The patch this nanobody covers is a mostly helical surface, with loops along its edges, on a carrier domain-containing protein from Streptomyces. The binder lies across it using both its CDR loops and its framework.

Target sequence: MLDTEFEKILLTVLRTSASETPLGPDSDLRAAGLSSIGTIDLLMRLEERYGVKFPDSALNGRTFATPRALWDVLETYRAKA

Starting nanobody: QVQLVESGGGSVQAGGSLRLSCAASGVRLSEFEMGWFRQAPGKQREFVAAIKWGDGITYYADSVKGRFTITRDNAKNTMYLQMDSLKPEDTAVYYCNAVRKHPKEPLPAYWGQGTQVTVSS

A model of the two together, with the target as the first chain:
């Protein structure tokens, strides 16, 4: 899996969206119940936890499509910023 | 020209109630998922409550479940947050938020200017 704390944050946000399916790194986050408001909530939680700030160009459907896509983008701004 | 305007904030003693309103113009709320976030001094803005588009299912942060109720009046193009059994830890600026119901992206997210809620013990 990608990162334990990252996965906890995802599951916390998805629990409020009534997700019943276990997540893998390539799971479709929208199908798992990630809503538009949930995406904003998730973004804020990740920025706080990992000390990053997502630029507007990263806030798109590809970034939030799967846990892997989101983690890869997060790592880009965390490591090299 | 989307505008979200919060109202209904104020000061209240612990155990009291307030009702916040978020009036929208420039869009129809039926095209958006709507919610409330709050920011206490020295803390990050956090999720409070939301109404999903379509089925109207409501979601709440654990800290407010059973005390806060979010509703929407499409005829008035307004969202409400009824806050009961208020606690000092609910003191914050409350923001309404709107995001498109079918975003390829989570943008644009529209925010109101916020309304202050202060709960005294």
């Amino acid at each position: 899996m990608l990162d334990t704390e990252f996965e906890k944050i995802l599951l916390t946000v998805l629990r409020t969206s009534a997700s019943e399916t276990p997540l893998g790194p390539d799971s479709d986050l929208r199908a798992a119940g990630l809503s538009s408001i949930g995406t904003i909530d998730l973004l804020m939680r990740l920025e706080e936890r990992y000390g990053v700030k997502f630029p507007d160009s990263a806030l798109n459907g590809r970034t939030f499509a799967t846990p892997r896509a989101l983690w890869d983008v997060l790592e880009t701004y965390r490591a090299k910023a | 020209q989307v505008q979200l305007v919060e109202s209904g904030g104020g000061s209240v003693q612990a155990g009291g109630s307030l009702r916040l309103s978020c009036a929208a113009s420039g869009v129809r709320l039926s095209e958006f998922e709507m919610g409330w976030f709050r920011q206490a001094p020295g803390k990050q803005r956090e999720f409070v409550a939301a109404i999903k588009w379509g089925d109207g299912i409501t979601y709440y942060a654990d800290s407010v479940k059973g005390r806060f109720t979010i509703t929407r009046d499409n005829a008035k193009n307004t969202m409400y947050l009824q806050m009961d059994s208020l606690k000092p830890e609910d003191t914050a600026v409350y923001y309404c938020n709107a995001v498109r119901k079918h975003p390829k992206e989570p943008l644009p997210a529209y925010w109101g200017q916020g309304t202050q809620v202060t709960v005294s013990s």

All the structures and binding effects below come from computation, not measurement. Numbering is sequential along each chain rather than by an antibody scheme. Each round puts substitutions into the parent sequence, meaning the best binder so far.

At the start, the binder's framework residues F37, R45, F47 and W111 together cover target I37, I40, D41 and M44, while CDR3 reaches toward the target's L59 to G61 loop.

Round 1 combines E33D, K52L and E105G. In CDR1, E33 hydrogen bonds to target S35 and the backbone of S36 and I37. K52 in CDR2 grazes target S35, and E105 in CDR3 rests against target N60. The variant is predicted to bind about as strongly as the parent sequence, which stays. The shorter D33 keeps only the bond to target S36, while L52 settles against target S35, so losses and gains may cancel.

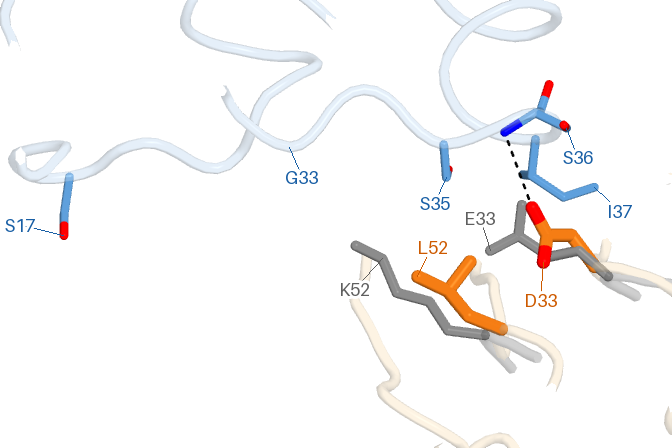
E33D and K52L near target S35, S36 and I37, with old side chains gray, new ones orange and target residues blue. Only one of the repeated predictions is pictured each time, with dashes for its possible hydrogen bonds; the description keeps to bonds found in a majority of the models.

Round 2 changes CDR3 with N97S, V99R and R100S. N97 contacts target I37, V99 contacts target S36 and I40, and R100's backbone bonds to target S36. Relative to the parent sequence, these seem in the model to strongly disfavor complex formation. No reliable pose emerges. A long, charged arginine may fit poorly beside target I40, though any of the three could be responsible.

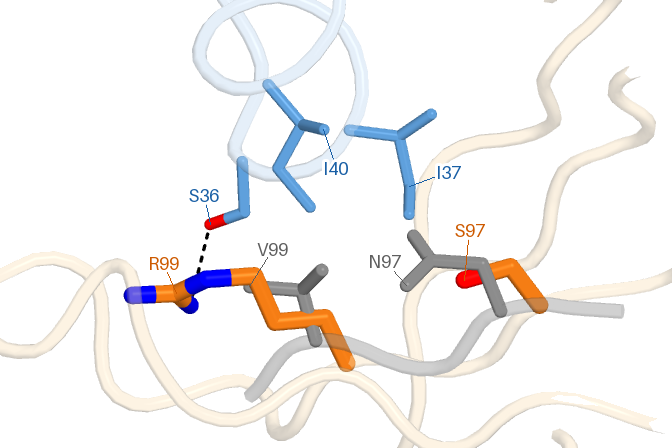
V99R and N97S with target S36, I37 and I40.

Round 3 tries G35L, P103L and E105Q. G35 in CDR1 brushes target I37, P103 in CDR3 brushes target R30 and S36, and E105 meets target N60. The variant's predicted binding falls far short of the parent's, with no dependable placement. Glycine may be leaving necessary room, or proline may be holding the loop in shape.

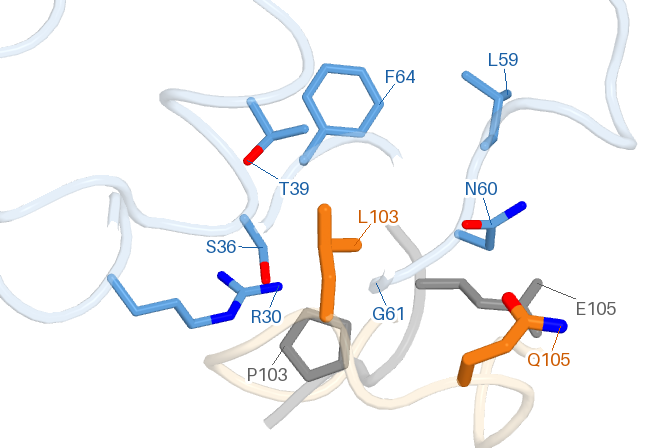
P103L and E105Q with target R30, S36, N60 and G61.

Round 4 brings M34I in CDR1 and K101Y in CDR3, where the old residues only skim target I37 and S36, respectively. When you put these in, predicted affinity rises, and both are carried forward. I34 remains marginal, but Y101 lies against target R30, S36 and G61 and hydrogen bonds to S36 and G61. Binder R100 loses its bond to target S36, while binder L107 reaches target F64. Tyrosine, offering a broad ring and a hydroxyl, is the likelier contributor, though it isn't tested alone.

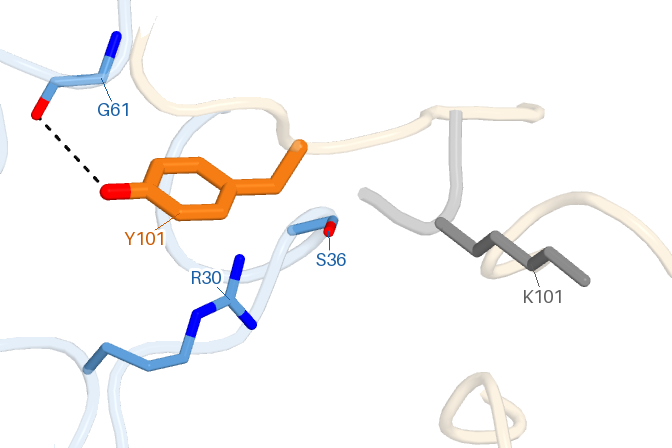
K101Y with target R30, S36 and G61, the old binder laid onto the new pose.

Round 5 makes E33L, N97D, V99Y and K104M. E33 bonds to the target's S35 to I37 stretch, N97 and V99 touch the helix there, and K104 has no steady partner. With these in the parent sequence, modelled binding is weakened. The pose also changes: L33 now meets target I37, I40, D41 and M44, and Y99 bonds to target V13 and D41. Leucine cannot make glutamate's side-chain hydrogen bonds, which may free the binder to shift.

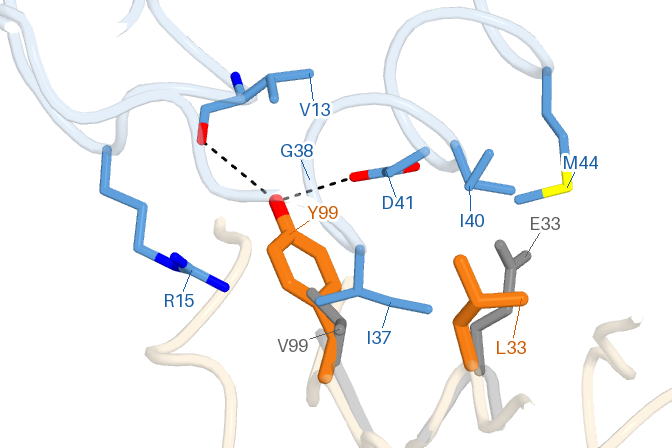
E33L and V99Y with target V13, I37, I40, D41 and M44, the old binder laid onto the new pose.

Round 6 consists of E33T, I34R, Y59F and E105L. E33 and CDR2's Y59 both bond to target S35, I34 lies just beside target I37, and E105 skirts the target's L59 to G61 loop. It seems from the prediction that this variant binds far less strongly than the parent, and its position is unresolved. Losing both the carboxylate and the hydroxyl could hurt, as could arginine at a normally inward-facing position.

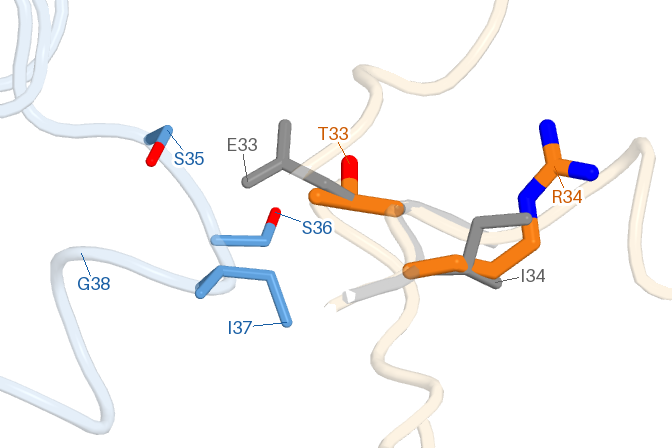
E33T and I34R near target S35, S36 and I37, the variant laid onto the earlier design's pose.

Round 7 joins E33D to I57K in CDR2 and P108L in CDR3. Of the old residues, only E33 holds the target steadily, at S35 to I37. The set is predicted to disfavor complex formation. D33 bonds to target S36 but no longer to S35 or I37, and binder L107 loses target F64. Those losses may explain the drop, since K57 and L108 add no lasting contact.

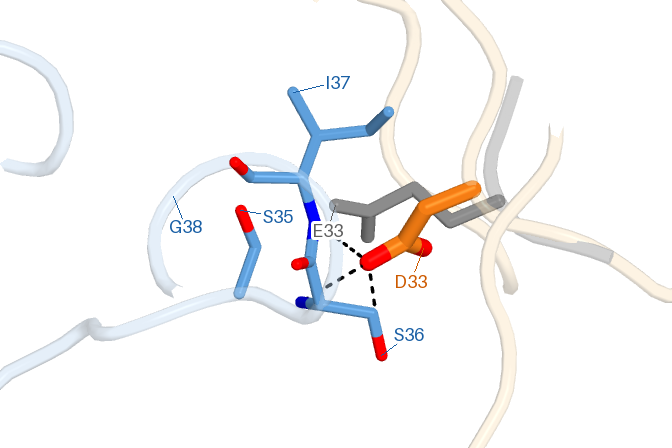
E33D with target S35, S36, I37 and G38.

Round 8 pairs E33D with R100L. E33 has the same bonds as before, and R100 now only grazes target S36. In the model, this variant underperforms the parent. D33 again bonds only to target S36, L100 stays peripheral, and binder Y101 loses its bond to target G61. Thinner hydrogen bonding is a plausible cause.

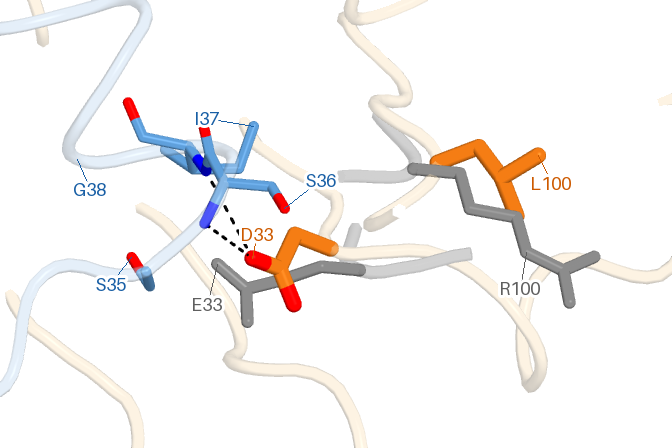
E33D and R100L with target S35, S36 and I37.

Round 9 tests E33G and P103V, replacing the glutamate that bonds to target S35 to I37 and a proline whose backbone bonds to target R62. When you make both changes, expected affinity falls sharply, and no convincing complex forms. Glycine removes the acidic side chain altogether, and valine may reshape CDR3.

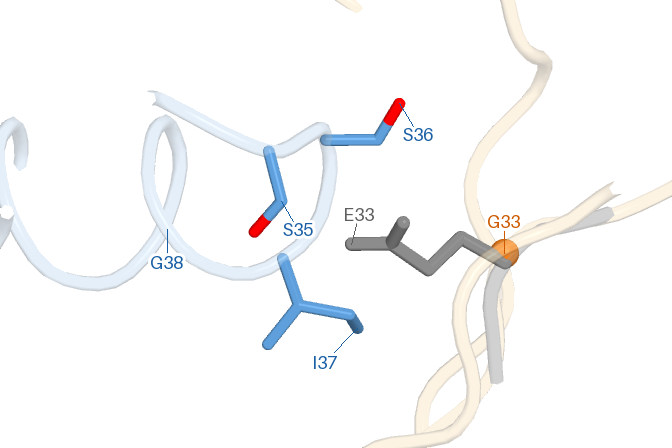
E33G near target S35, S36 and I37, the variant laid onto the earlier design's pose.

Round 10 combines E33D, K52L, W53E and A109S. E33 bonds to target S35 to I37, CDR2's K52 and W53 have no regular partners, and CDR3's A109 brushes target I40. Predicted binding is improved, so all four enter the parent sequence. This time D33 bonds to the backbone of both target S36 and I37, and L52 covers target S35. Binder V99 gains target I37 and L107 gains target T39, although Y101 lets go of target G61. A carboxylate suits the exposed backbone NH groups at the start of a helix, but aspartate's mixed results suggest that its value depends on the accompanying substitutions.

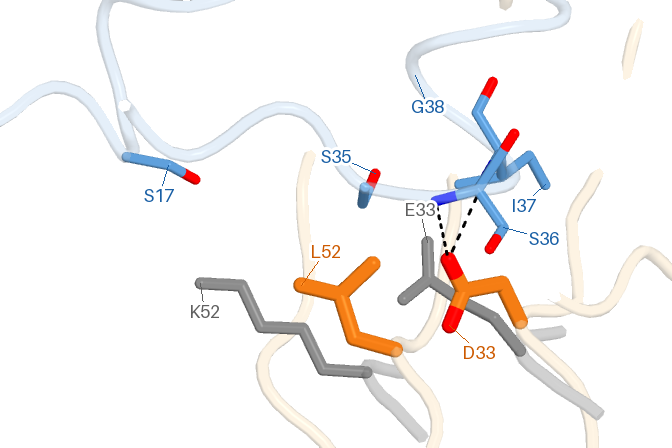
E33D and K52L with target S17, S35, S36 and I37.

Round 11 tries I34L, A50I and Y59H. I34 skims target I37, A50 in CDR2 sits directly against it, and Y59 currently has no steady contact. The variant is predicted to bind much more weakly than the parent and cannot be placed reliably. One possibility is that isoleucine crowds the space alanine leaves for target I37.

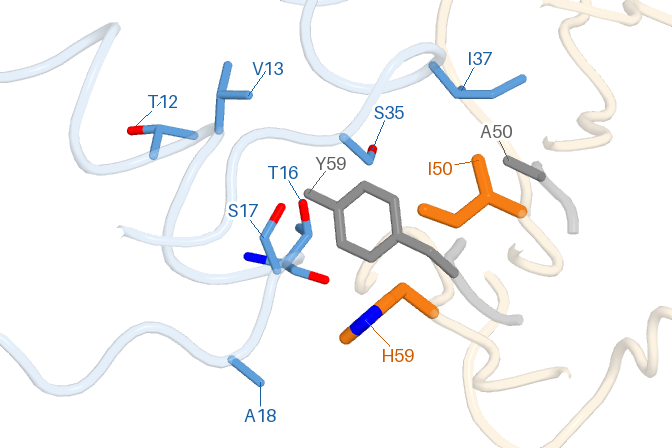
Y59H and A50I with target T16, S17, S35 and I37.

Round 12 makes Y101H and P103L. Y101 leans on target R30 and bonds through its backbone to target S36, while P103 lightly touches target G61 and R62. The pair seems, computationally, to strongly disfavor complex formation. H101 only grazes target S36, L103 has no steady contact, and binder H102 loses a backbone bond to target G61. The smaller ring, the missing proline or both may loosen CDR3.

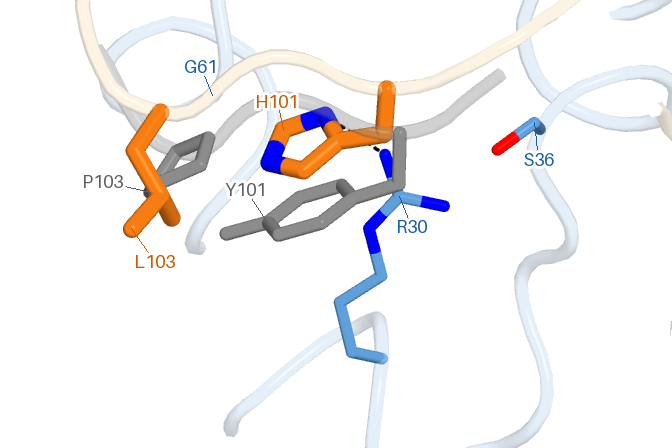
Y101H and P103L with target R30, S36 and G61.

Round 13 brings I57K and E105G. I57 has no consistent partner, and E105 only brushes target L59, N60 and G61. The variant's predicted binding outperforms the parent's, and both substitutions are kept. G105 makes a backbone-to-backbone hydrogen bond with target G61, and binder Y60 gains a backbone bond to target R15, while K57 stays out of contact. Glycine may let the loop approach more closely, though round 1 shows it doesn't guarantee a gain.

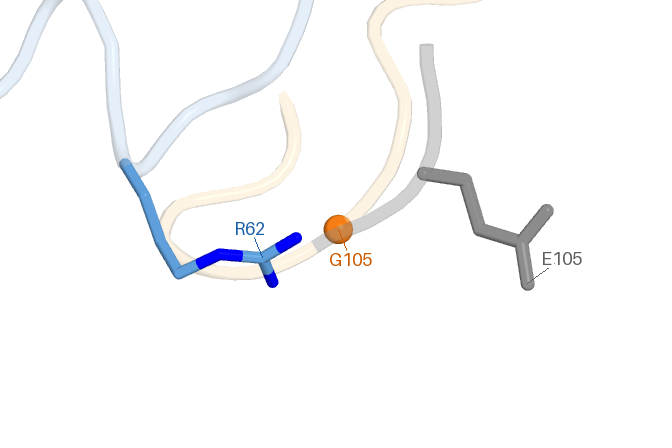
E105G with target R62.

Round 14 tests G35S, P103D and S109I. The old residues all make light contacts: G35 with target I37, P103 with target G61 and R62, and S109 with target I40. When you put these in, computed affinity drops steeply and the pose is uncertain. As in round 3, the binder loses both G35 and P103, which may matter more for shape than for contact.

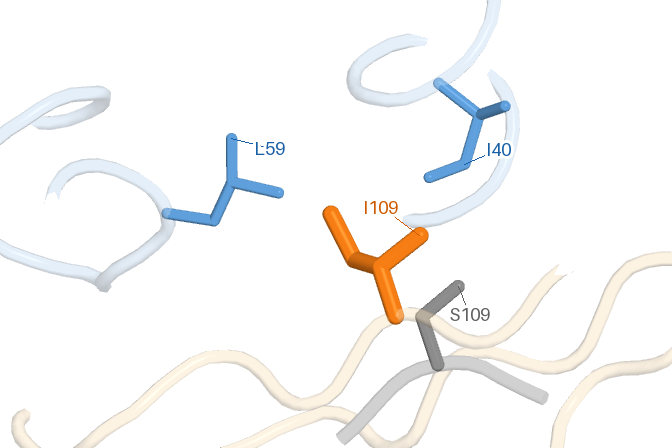
S109I with target I40 and L59.

Round 15 introduces D33N, G35V and A50V. All three old residues border target I37, with D33 bonding to its backbone and that of target S36. Modelled binding is greatly weakened, with no trustworthy pose. Removing the charge while adding two branched side chains could spoil both the hydrogen bonding and the fit around that isoleucine.

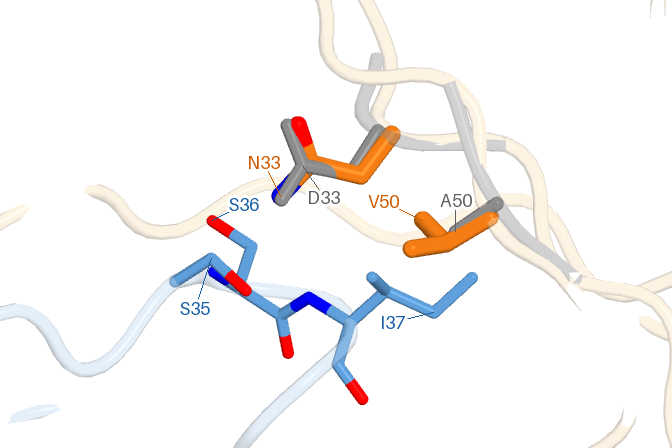
D33N and A50V near target S35, S36 and I37, the variant laid onto the earlier design's pose.

Round 16 combines E31D in CDR1 with P106I and P108L in CDR3. P106 grazes target L59 and N60, and the other two make no lasting contact. The variant is predicted to bind more strongly than the parent and replaces it. The new side chains add no contacts themselves. Instead, binder L107 trades target N60 for I40, and Y101 gains target N60 while losing its bond to target S36. Removing these prolines may let CDR3 resettle, although P108L was also part of round 7's decline.

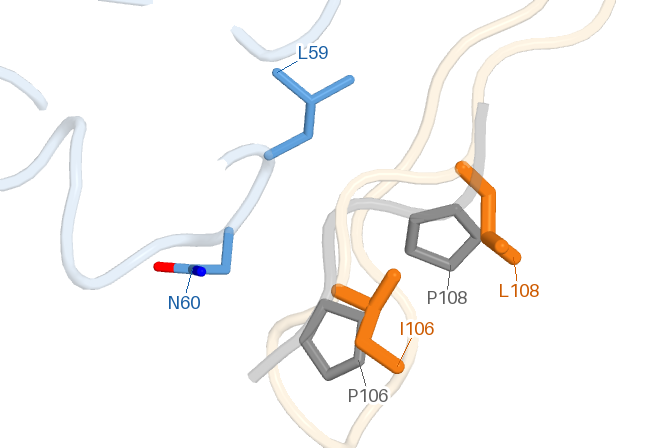
P106I and P108L with target L59 and N60.

Round 17 makes Y59L, V99I, R100G and S109R. Y59 now rests against target R15, V99 fits against target S36, I37 and I40, and R100 and S109 skim target S36 and I40, respectively. The set is expected to strongly disfavor complex formation, and no clear binding mode appears. Extra bulk around target I40 is one candidate explanation, and a floppier loop from glycine is another.

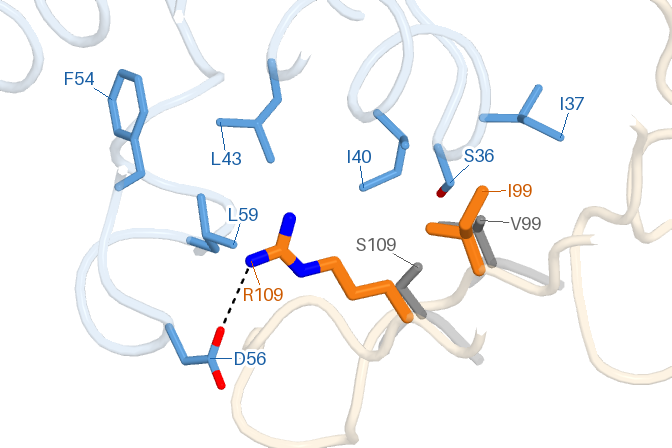
V99I and S109R with target S36, I37, I40 and L59.

Round 18 tries D33N, A50V, G105V and S109T. D33 bonds to the backbone of target S36 and I37, A50 touches target I37, G105 bonds to target G61, and S109 brushes target I40. Predicted binding badly underperforms the parent's, without a settled pose. D33N and A50V also appeared together in round 15, which casts suspicion on the pair without separating them.

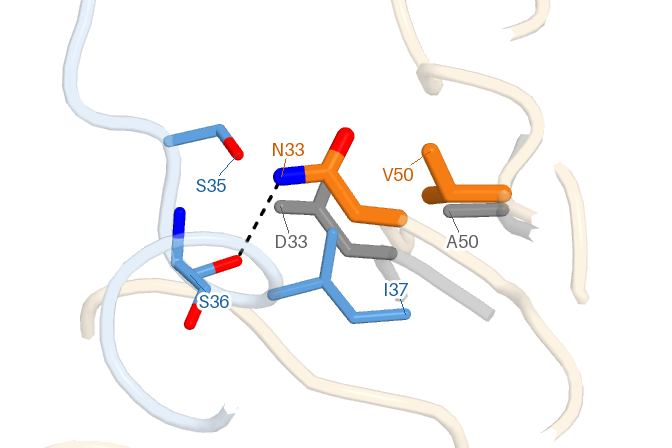
D33N and A50V with target S35, S36 and I37.

Round 19 pairs D33N with A50K, again replacing the backbone-binding aspartate and the alanine against target I37. When you make these changes, predicted affinity falls a long way. N33 bonds to target S36 but loses the backbone bonds, and K50 bonds to target S35. Meanwhile binder L52 loses target S35, and binder Y59 and Y60 lose target R15. The new bonds apparently don't make up for the disruption.

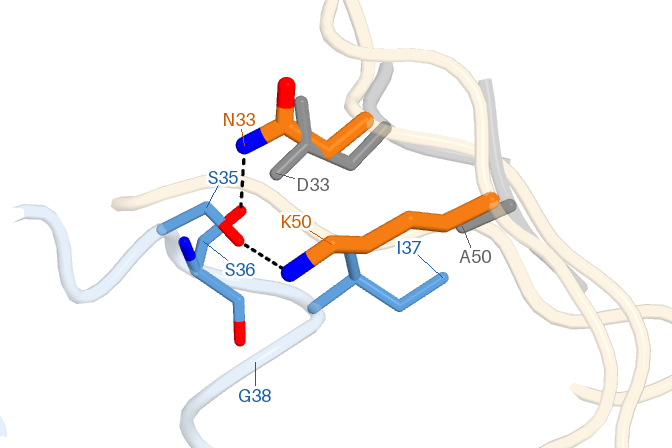
D33N and A50K with target S35, S36, I37 and G38.

The best design overall comes from round 16. It carries E31D, E33D, M34I, K52L, W53E, I57K, K101Y, E105G, P106I, P108L and A109S, has a confidently modelled interface, and is predicted to bind far better than the starting nanobody.

Final sequence: QVQLVESGGGSVQAGGSLRLSCAASGVRLSDFDIGWFRQAPGKQREFVAAILEGDGKTYYADSVKGRFTITRDNAKNTMYLQMDSLKPEDTAVYYCNAVRYHPKGILLSYWGQGTQVTVSS

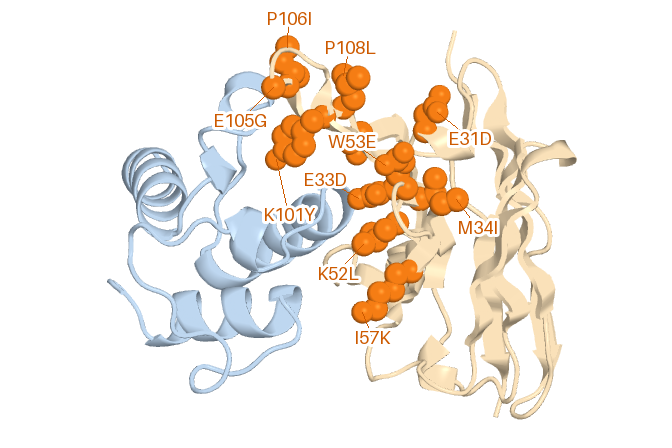
The final complex, with the target pale blue, the binder pale orange and side chains that differ from the start as orange spheres.

So what does this target want? The predictions favor hydrophobic cover for its I37, I40 and M44, supplied by binder F37, A50, V99, L107 and W111. They favor an acid at binder position 33 to meet the backbone of target S36 and I37, with L52 against target S35 and Y59 against target R15. Along the target's L59 to G61 loop, they favor a tyrosine at binder 101, a backbone-bonding glycine at 105 and a leucine at 107.

They disfavor removing the charge at binder 33, enlarging G35, A50, V99 or S109, and replacing P103. Each of those changes comes bundled with others, so treat them as recurring warnings rather than isolated effects. The pattern points to small side chains close around target I37 and I40, and a CDR3 shaped to lie along the neighboring loop.